The target is a Rhodovulum protein of the polyketide cyclase / dehydrase and lipid transport family.

Target sequence: MDRFVIDHAAPVRTVAHELIPASRERVWHTLTDFERWPAWNDTIRGVRQIGPLAHGSVLIWTDAHGLTLIAQIARLEPCACIGWIGQAGEVQAGYLLTLIEKGDATLASVEASVASGLARQLPGLTERALNAALRRGLAALGRESVRRSA

Starting minibinder: MDPKLRKLLEKLIIIIEKAGDSKDPKKYQKLADEVLAEAKEYISKQPEPAKKQMKKDLEELKLLNFEVLNMWGIK

All structures and binding outcomes here are computed predictions, not laboratory measurements.

Does binding survive Glu17Ala and Leu69Ser intact? In the starting binder, Glu17 on helix 1 touches target Ala129 and forms a salt bridge with Arg128, while binder Leu69 on helix 3 has no steady partner. Yes, predicted binding holds, and the start remains the current lead. Ala17 still touches both target residues and Ser69 grazes target Thr43, so the salt bridge seems dispensable.

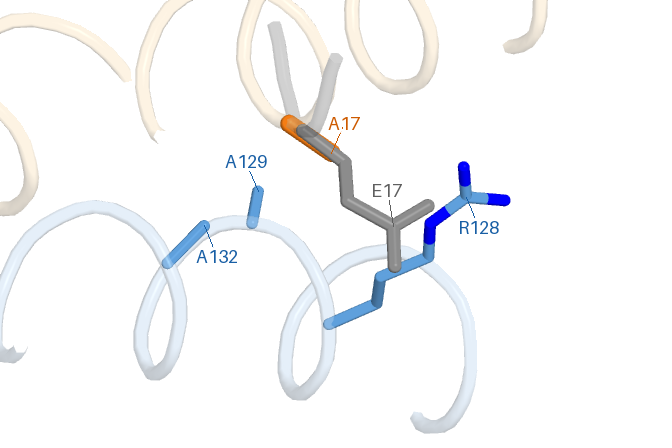
Glu17Ala beside target Arg128, Ala129 and Ala132, with the old side chain gray, the new one orange and target residues blue. Here and below, any dashes link polar atoms that lie close in one sampled model; the text follows the consensus of the predictions, so the two can differ.

Leu9His with Trp72His: good idea or bad? Binder Leu9 on helix 1 brushes target Leu118 and Leu122, and Trp72 on helix 3 has no settled contact. Bad idea: predicted binding drops, and the binder can no longer be placed reliably. Histidine may be too polar at either position.

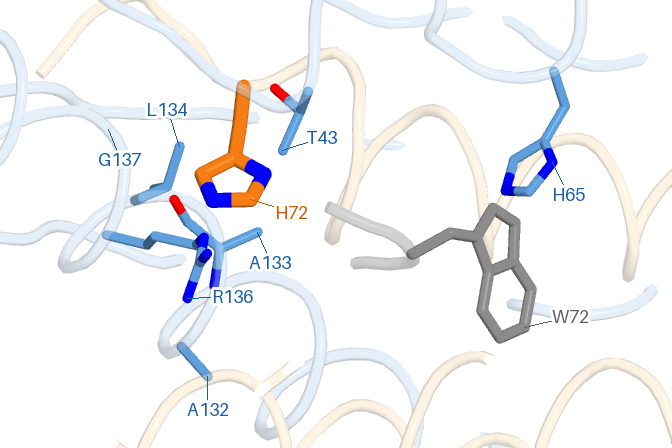
Trp72His, overlaid on the earlier pose, near target Ala133, Leu134, Arg136 and Gly137.

Would Glu10Asn and Glu17Tyr tighten or loosen the grip? On binder helix 1, Glu10 lies against target Leu122 and Leu125, and Glu17 pairs with target Arg128. They loosen the modelled grip greatly, leaving no dependable pose. Asparagine may be too short to cover the leucines, or tyrosine too bulky where alanine was tolerated.

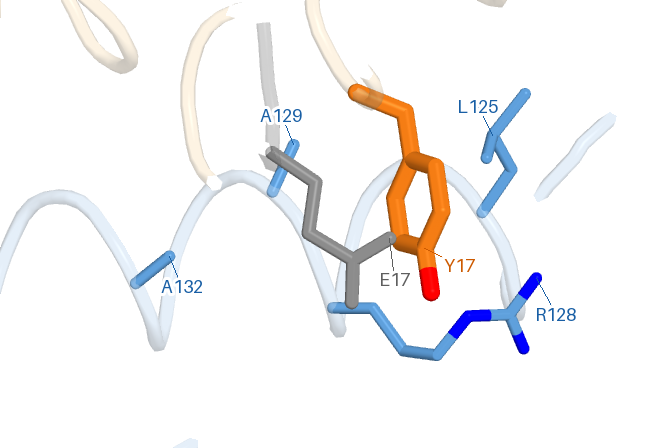
Glu17Tyr beside target Leu125, Arg128 and Ala129.

Do Glu60Arg and Phe66Trp undermine what the current lead does well? On binder helix 3, Glu60 hydrogen-bonds to the backbone of target Gly117 and Leu118, close to the like-charged Glu90. Binder Phe66 rests on target Trp61, Thr68 and Leu69. Yes, predicted binding suffers badly, and the pose becomes uncertain. Arginine removes a charge conflict but cannot accept hydrogen bonds as glutamate does, and tryptophan may crowd its site.

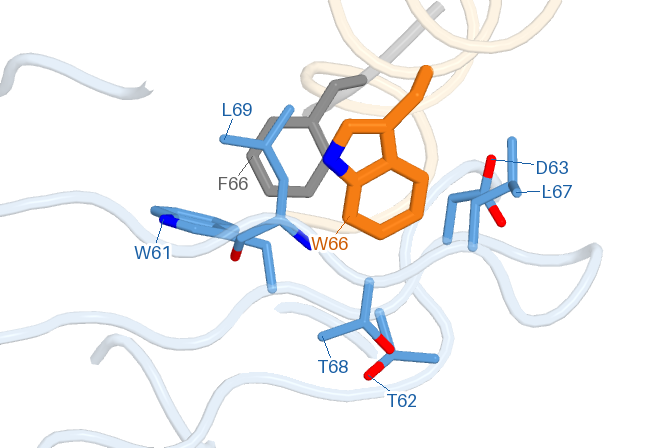
Phe66Trp, overlaid on the earlier pose, beside target Trp61, Thr68 and Leu69.

What is the likely effect of Leu64Asn and Leu69Val on helix 3? Binder Leu64 sits against target Val114 and Thr126, while binder Leu69 has no regular contact. Likely a large loss in binding, with no convincing placement. A polar amide in a largely hydrophobic spot is a plausible cause, though the trial does not separate the replacements.

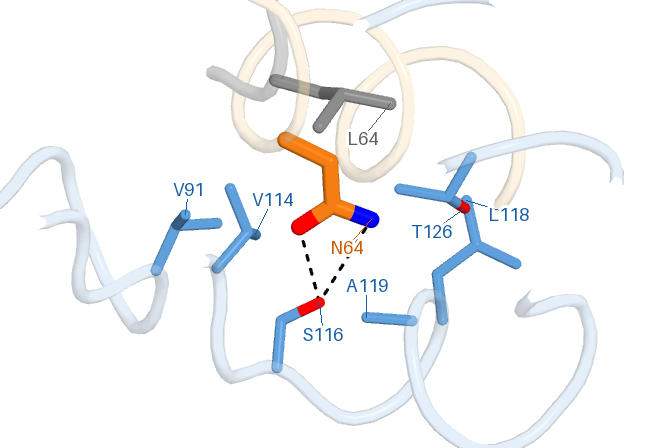
Leu64Asn among target Val91, Val114, Leu118 and Thr126.

Does binding survive Met71Tyr, which replaces a helix 3 residue touching target Ala133? Yes, it is predicted to stay about level, and the current lead stands. Tyr71 only skims target Arg136, and binder Ser22 and Glu67 lose contacts with target Arg136 and Tyr95, respectively. These contacts appear to matter little here.

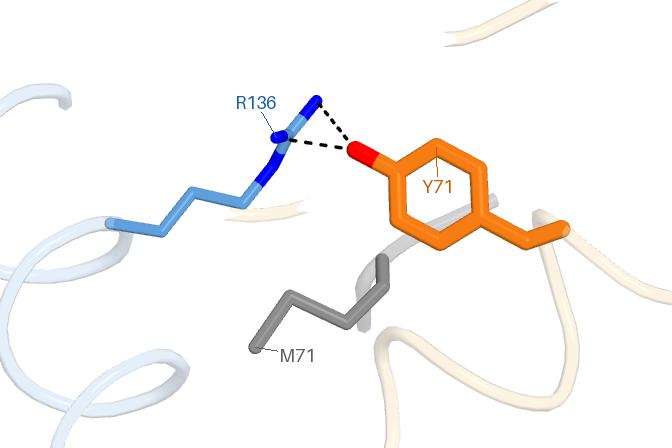
Met71Tyr near target Arg136, with the old binder overlaid on the new pose.

Are Glu10Trp and Glu60Tyr a good idea? These binder glutamates meet target Leu122 and Leu125, and the backbone of target Gly117 and Leu118, respectively. No, computed binding falls steeply, and no trustworthy pose emerges. Both trials that replace Glu60 fare poorly, suggesting that its hydrogen bonds matter, although each includes another replacement.

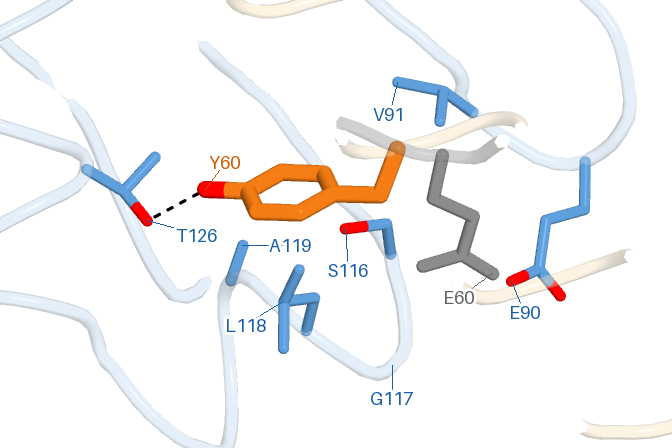
Glu60Tyr near target Glu90, Val91, Gly117 and Leu118.

Would Ile13Trp and Ile16Tyr tighten or loosen the hold of helix 1? Binder Ile13 contacts target Leu122 and Leu125, and Ile16 contacts target Ala129. Neither, the prediction says, so both isoleucines stay. Trp13 keeps only target Leu125 and Tyr16 has no steady partner. New packing along binder helix 3, including Trp72 on target Ala133, may compensate.

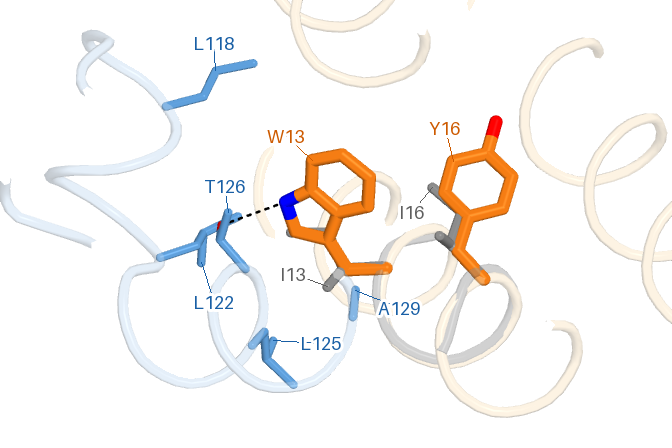
Ile13Trp and Ile16Tyr facing target Leu122, Leu125 and Ala129.

Does Ile13Leu undermine the current lead, whose isoleucine leans on target Leu122 and Leu125? No, predicted binding improves greatly, and this variant becomes the current lead. Leu13 keeps both partners and adds target Thr126, while the backbone of binder Met71 gains a hydrogen bond to target Asn41. Leucine is the same size but branches farther from the backbone, which probably fits this surface better and also favors a helix.

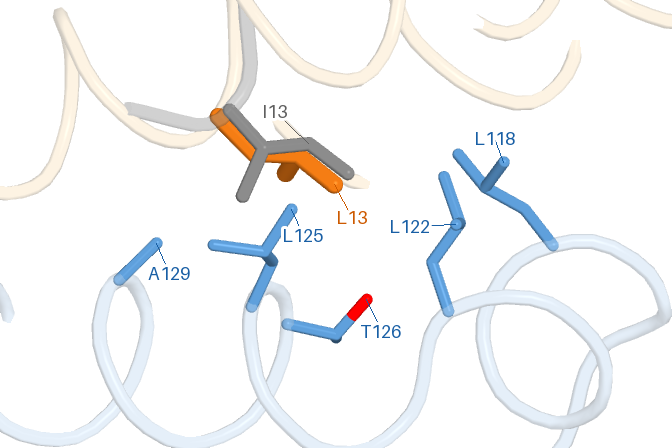
Ile13Leu facing target Leu122, Leu125 and Thr126.

What should we expect from Met1Ser and Asp21Ser? Met1, at the binder's tip, touches target Gln121, and Asp21 on helix 1 forms a salt bridge with target Arg135. A large predicted loss in binding. Ser1 hardly reaches its partner, Ser21 holds nothing steadily, and binder Arg6 and Glu60 each lose a hydrogen bond. The missing salt bridge, the reduced packing or both could be responsible.

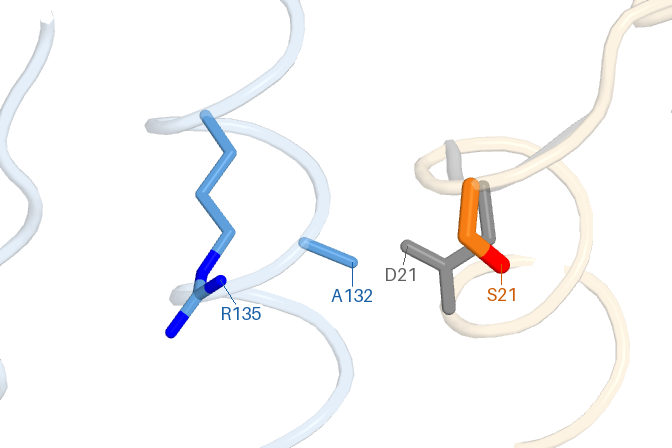
Asp21Ser near target Ala132 and Arg135.

Does binding survive Glu10Lys, a charge reversal where helix 1 meets target Leu122 and Leu125? No, it is predicted to weaken. Lysine still covers both leucines, so the local contacts do not explain the decline. Farther away, a backbone hydrogen bond between binder Trp72 and target Gly137 disappears, though other contacts form.

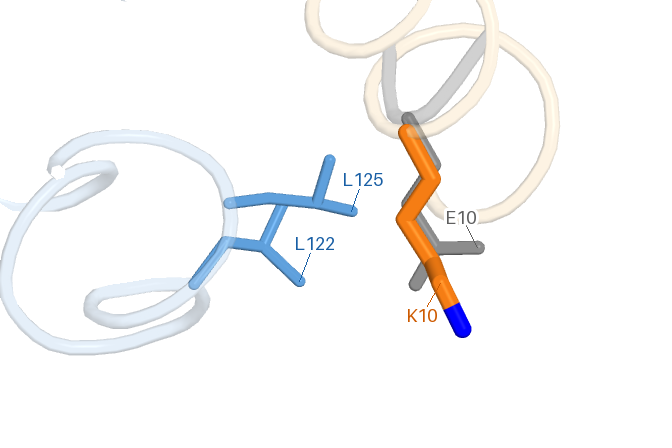
Glu10Lys against target Leu122 and Leu125.

How about Glu17Arg, at the binder's salt bridge to target Arg128: good idea or bad? Bad idea, as modelled binding drops sharply. Arg17 still touches target Arg128 and Ala129, but the charges now match. Since alanine was tolerated here, repulsion is a likelier cause than the mere loss of the bridge.

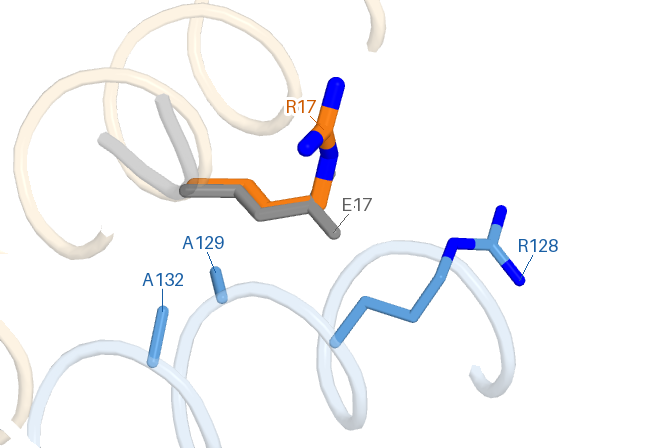
Glu17Arg beside target Arg128, Ala129 and Ala132.

Would Val68Lys and Leu69Met tighten or loosen the grip of helix 3? In the current lead, Val68 contacts target Val114 and Leu130, and binder Leu69 now contacts target Ala129, Leu130 and Ala133. They loosen the predicted grip. The pose shifts, with Lys68 just reaching target His65 and Met69 grazing target Thr43 and Arg136. The cost of burying a charge among hydrophobic residues may drive the move.

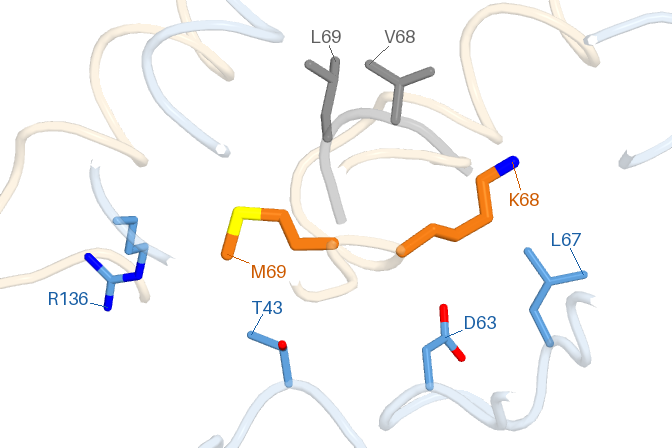
Val68Lys and Leu69Met with target Thr43, Asp63, Leu67 and Arg136, the old binder overlaid on the new pose.

Does Glu67Val undermine the current lead? This helix 3 glutamate lies against target Leu69 and Val91 and hydrogen-bonds to the backbone of target Gln87, Ala88 and Ala93. No, the variant keeps pace in predicted binding, but is not carried forward. Valine retains the packing and a backbone hydrogen bond to target Tyr95. Perhaps the lost bonds only just repaid the cost of burying glutamate.

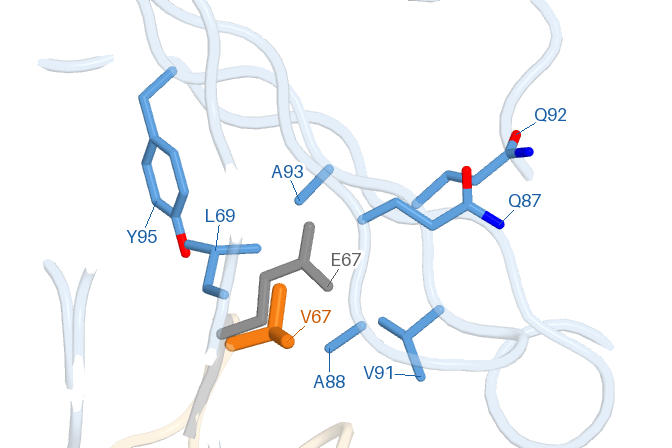
Glu67Val among target Leu69, Ala88, Val91 and Tyr95.

What is the likely effect of Val68Met and Ile74Gly? Binder Val68 touches target Val114 and Leu130, while Ile74, in the binder's tail, touches target Arg136. Likely a gain in binding, and both replacements enter the current lead. Met68 settles against target Thr126 and Leu130, and the backbone of Gly74 hydrogen-bonds to target Asn41 and Asp42. Methionine offers reach without charge, and glycine may let the tail bend toward that loop; either could supply the gain.

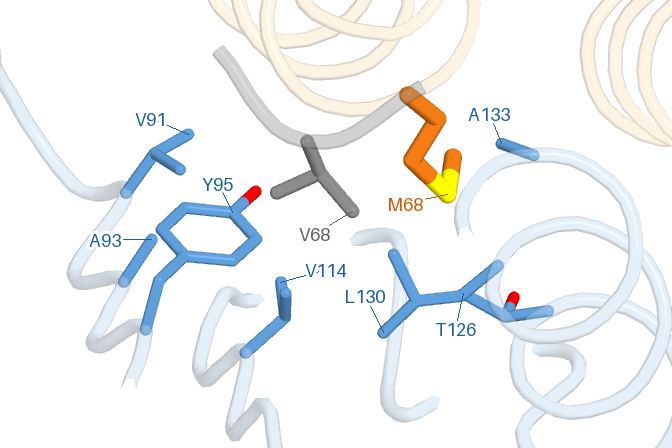
Val68Met among target Val114, Thr126 and Leu130.

Does binding survive Gln29Asn and Leu61Met intact? Binder Gln29 on helix 2 rests on target Thr43, and Leu61 on helix 3 rests on target Leu118. Yes, and it is predicted to improve, making this the current lead. Asn29 only brushes target Thr43 and Arg136, and Met61 scarcely meets target Leu118, so their own contacts do not explain the result. Binder Trp72 does regain its backbone hydrogen bond to target Gly137, which may help.

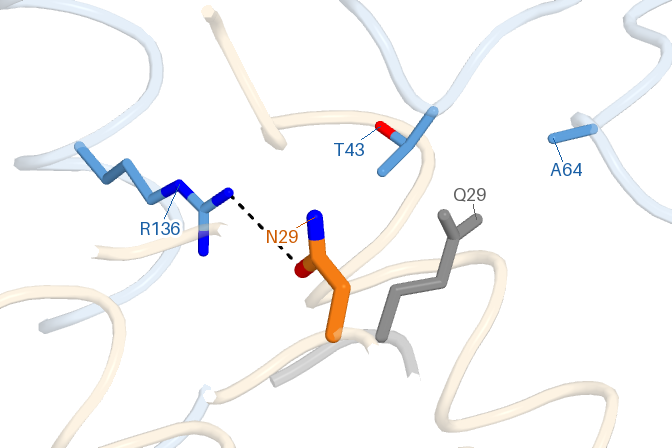
Gln29Asn near target Thr43, Ala64 and Arg136.

Glu10Met with Asp57Val: good idea or bad? Binder Glu10 covers target Leu122 and Leu125, and Asp57 on helix 3 lightly touches target Leu118. Neither, really: predicted binding holds steady and the current lead stays. Met10 keeps both leucines and Val57 presses on target Leu118, but binder Arg6 loses its hydrogen bond to target Gln121. The added hydrophobic surface seems to bring no net benefit.

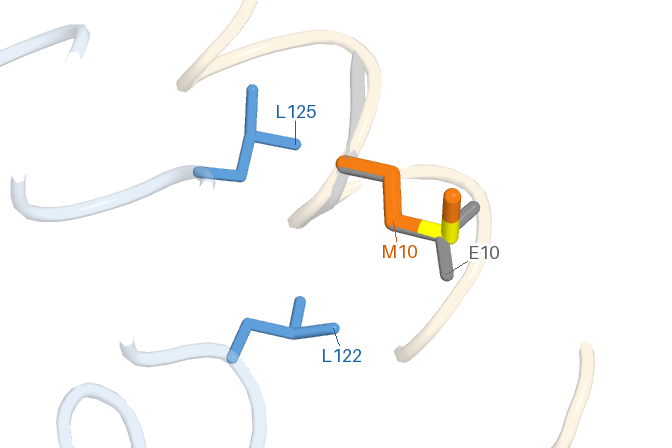
Glu10Met against target Leu122 and Leu125.

The best design overall carries Ile13Leu, Gln29Asn, Leu61Met, Val68Met and Ile74Gly. It is predicted to bind far better than the start, with a confidently modelled interface.

Final sequence: MDPKLRKLLEKLLIIIEKAGDSKDPKKYNKLADEVLAEAKEYISKQPEPAKKQMKKDLEEMKLLNFEMLNMWGGK

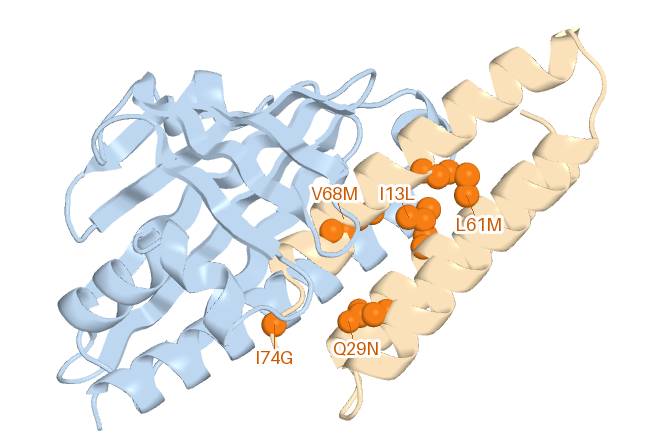
The final complex, with the target pale blue, the binder pale orange and side chains that differ from the start as orange spheres.

Against this target, the predictions favor aliphatic packing from binder helix 1 onto target Leu122, Leu125, Thr126 and Ala129. Leucine at binder position 13 has the clearest support, with Leu9, Ile14 and Ile16 around it. Binder Asp21, opposite target Arg135, looks worth keeping, while positions 10 and 17 tolerate methionine and alanine, respectively.

On binder helix 3, they favor Glu60 to accept hydrogen bonds from the target backbone, and hydrophobic side chains at 64, 66 and 68. Binder Trp72 ends up nestled among target Trp37, Trp84 and Tyr95, and Gly74 bonds to the target's Asn41 loop. These preferences, like those for binder Asn29 and Met61, rest on paired replacements and are less certain.

The predictions argue most directly against positive charge at binder positions 10 and 17. More tentatively, they disfavor histidine at 9 and 72, bulky substitutes for Glu60, and polar or charged side chains at 64 and 68.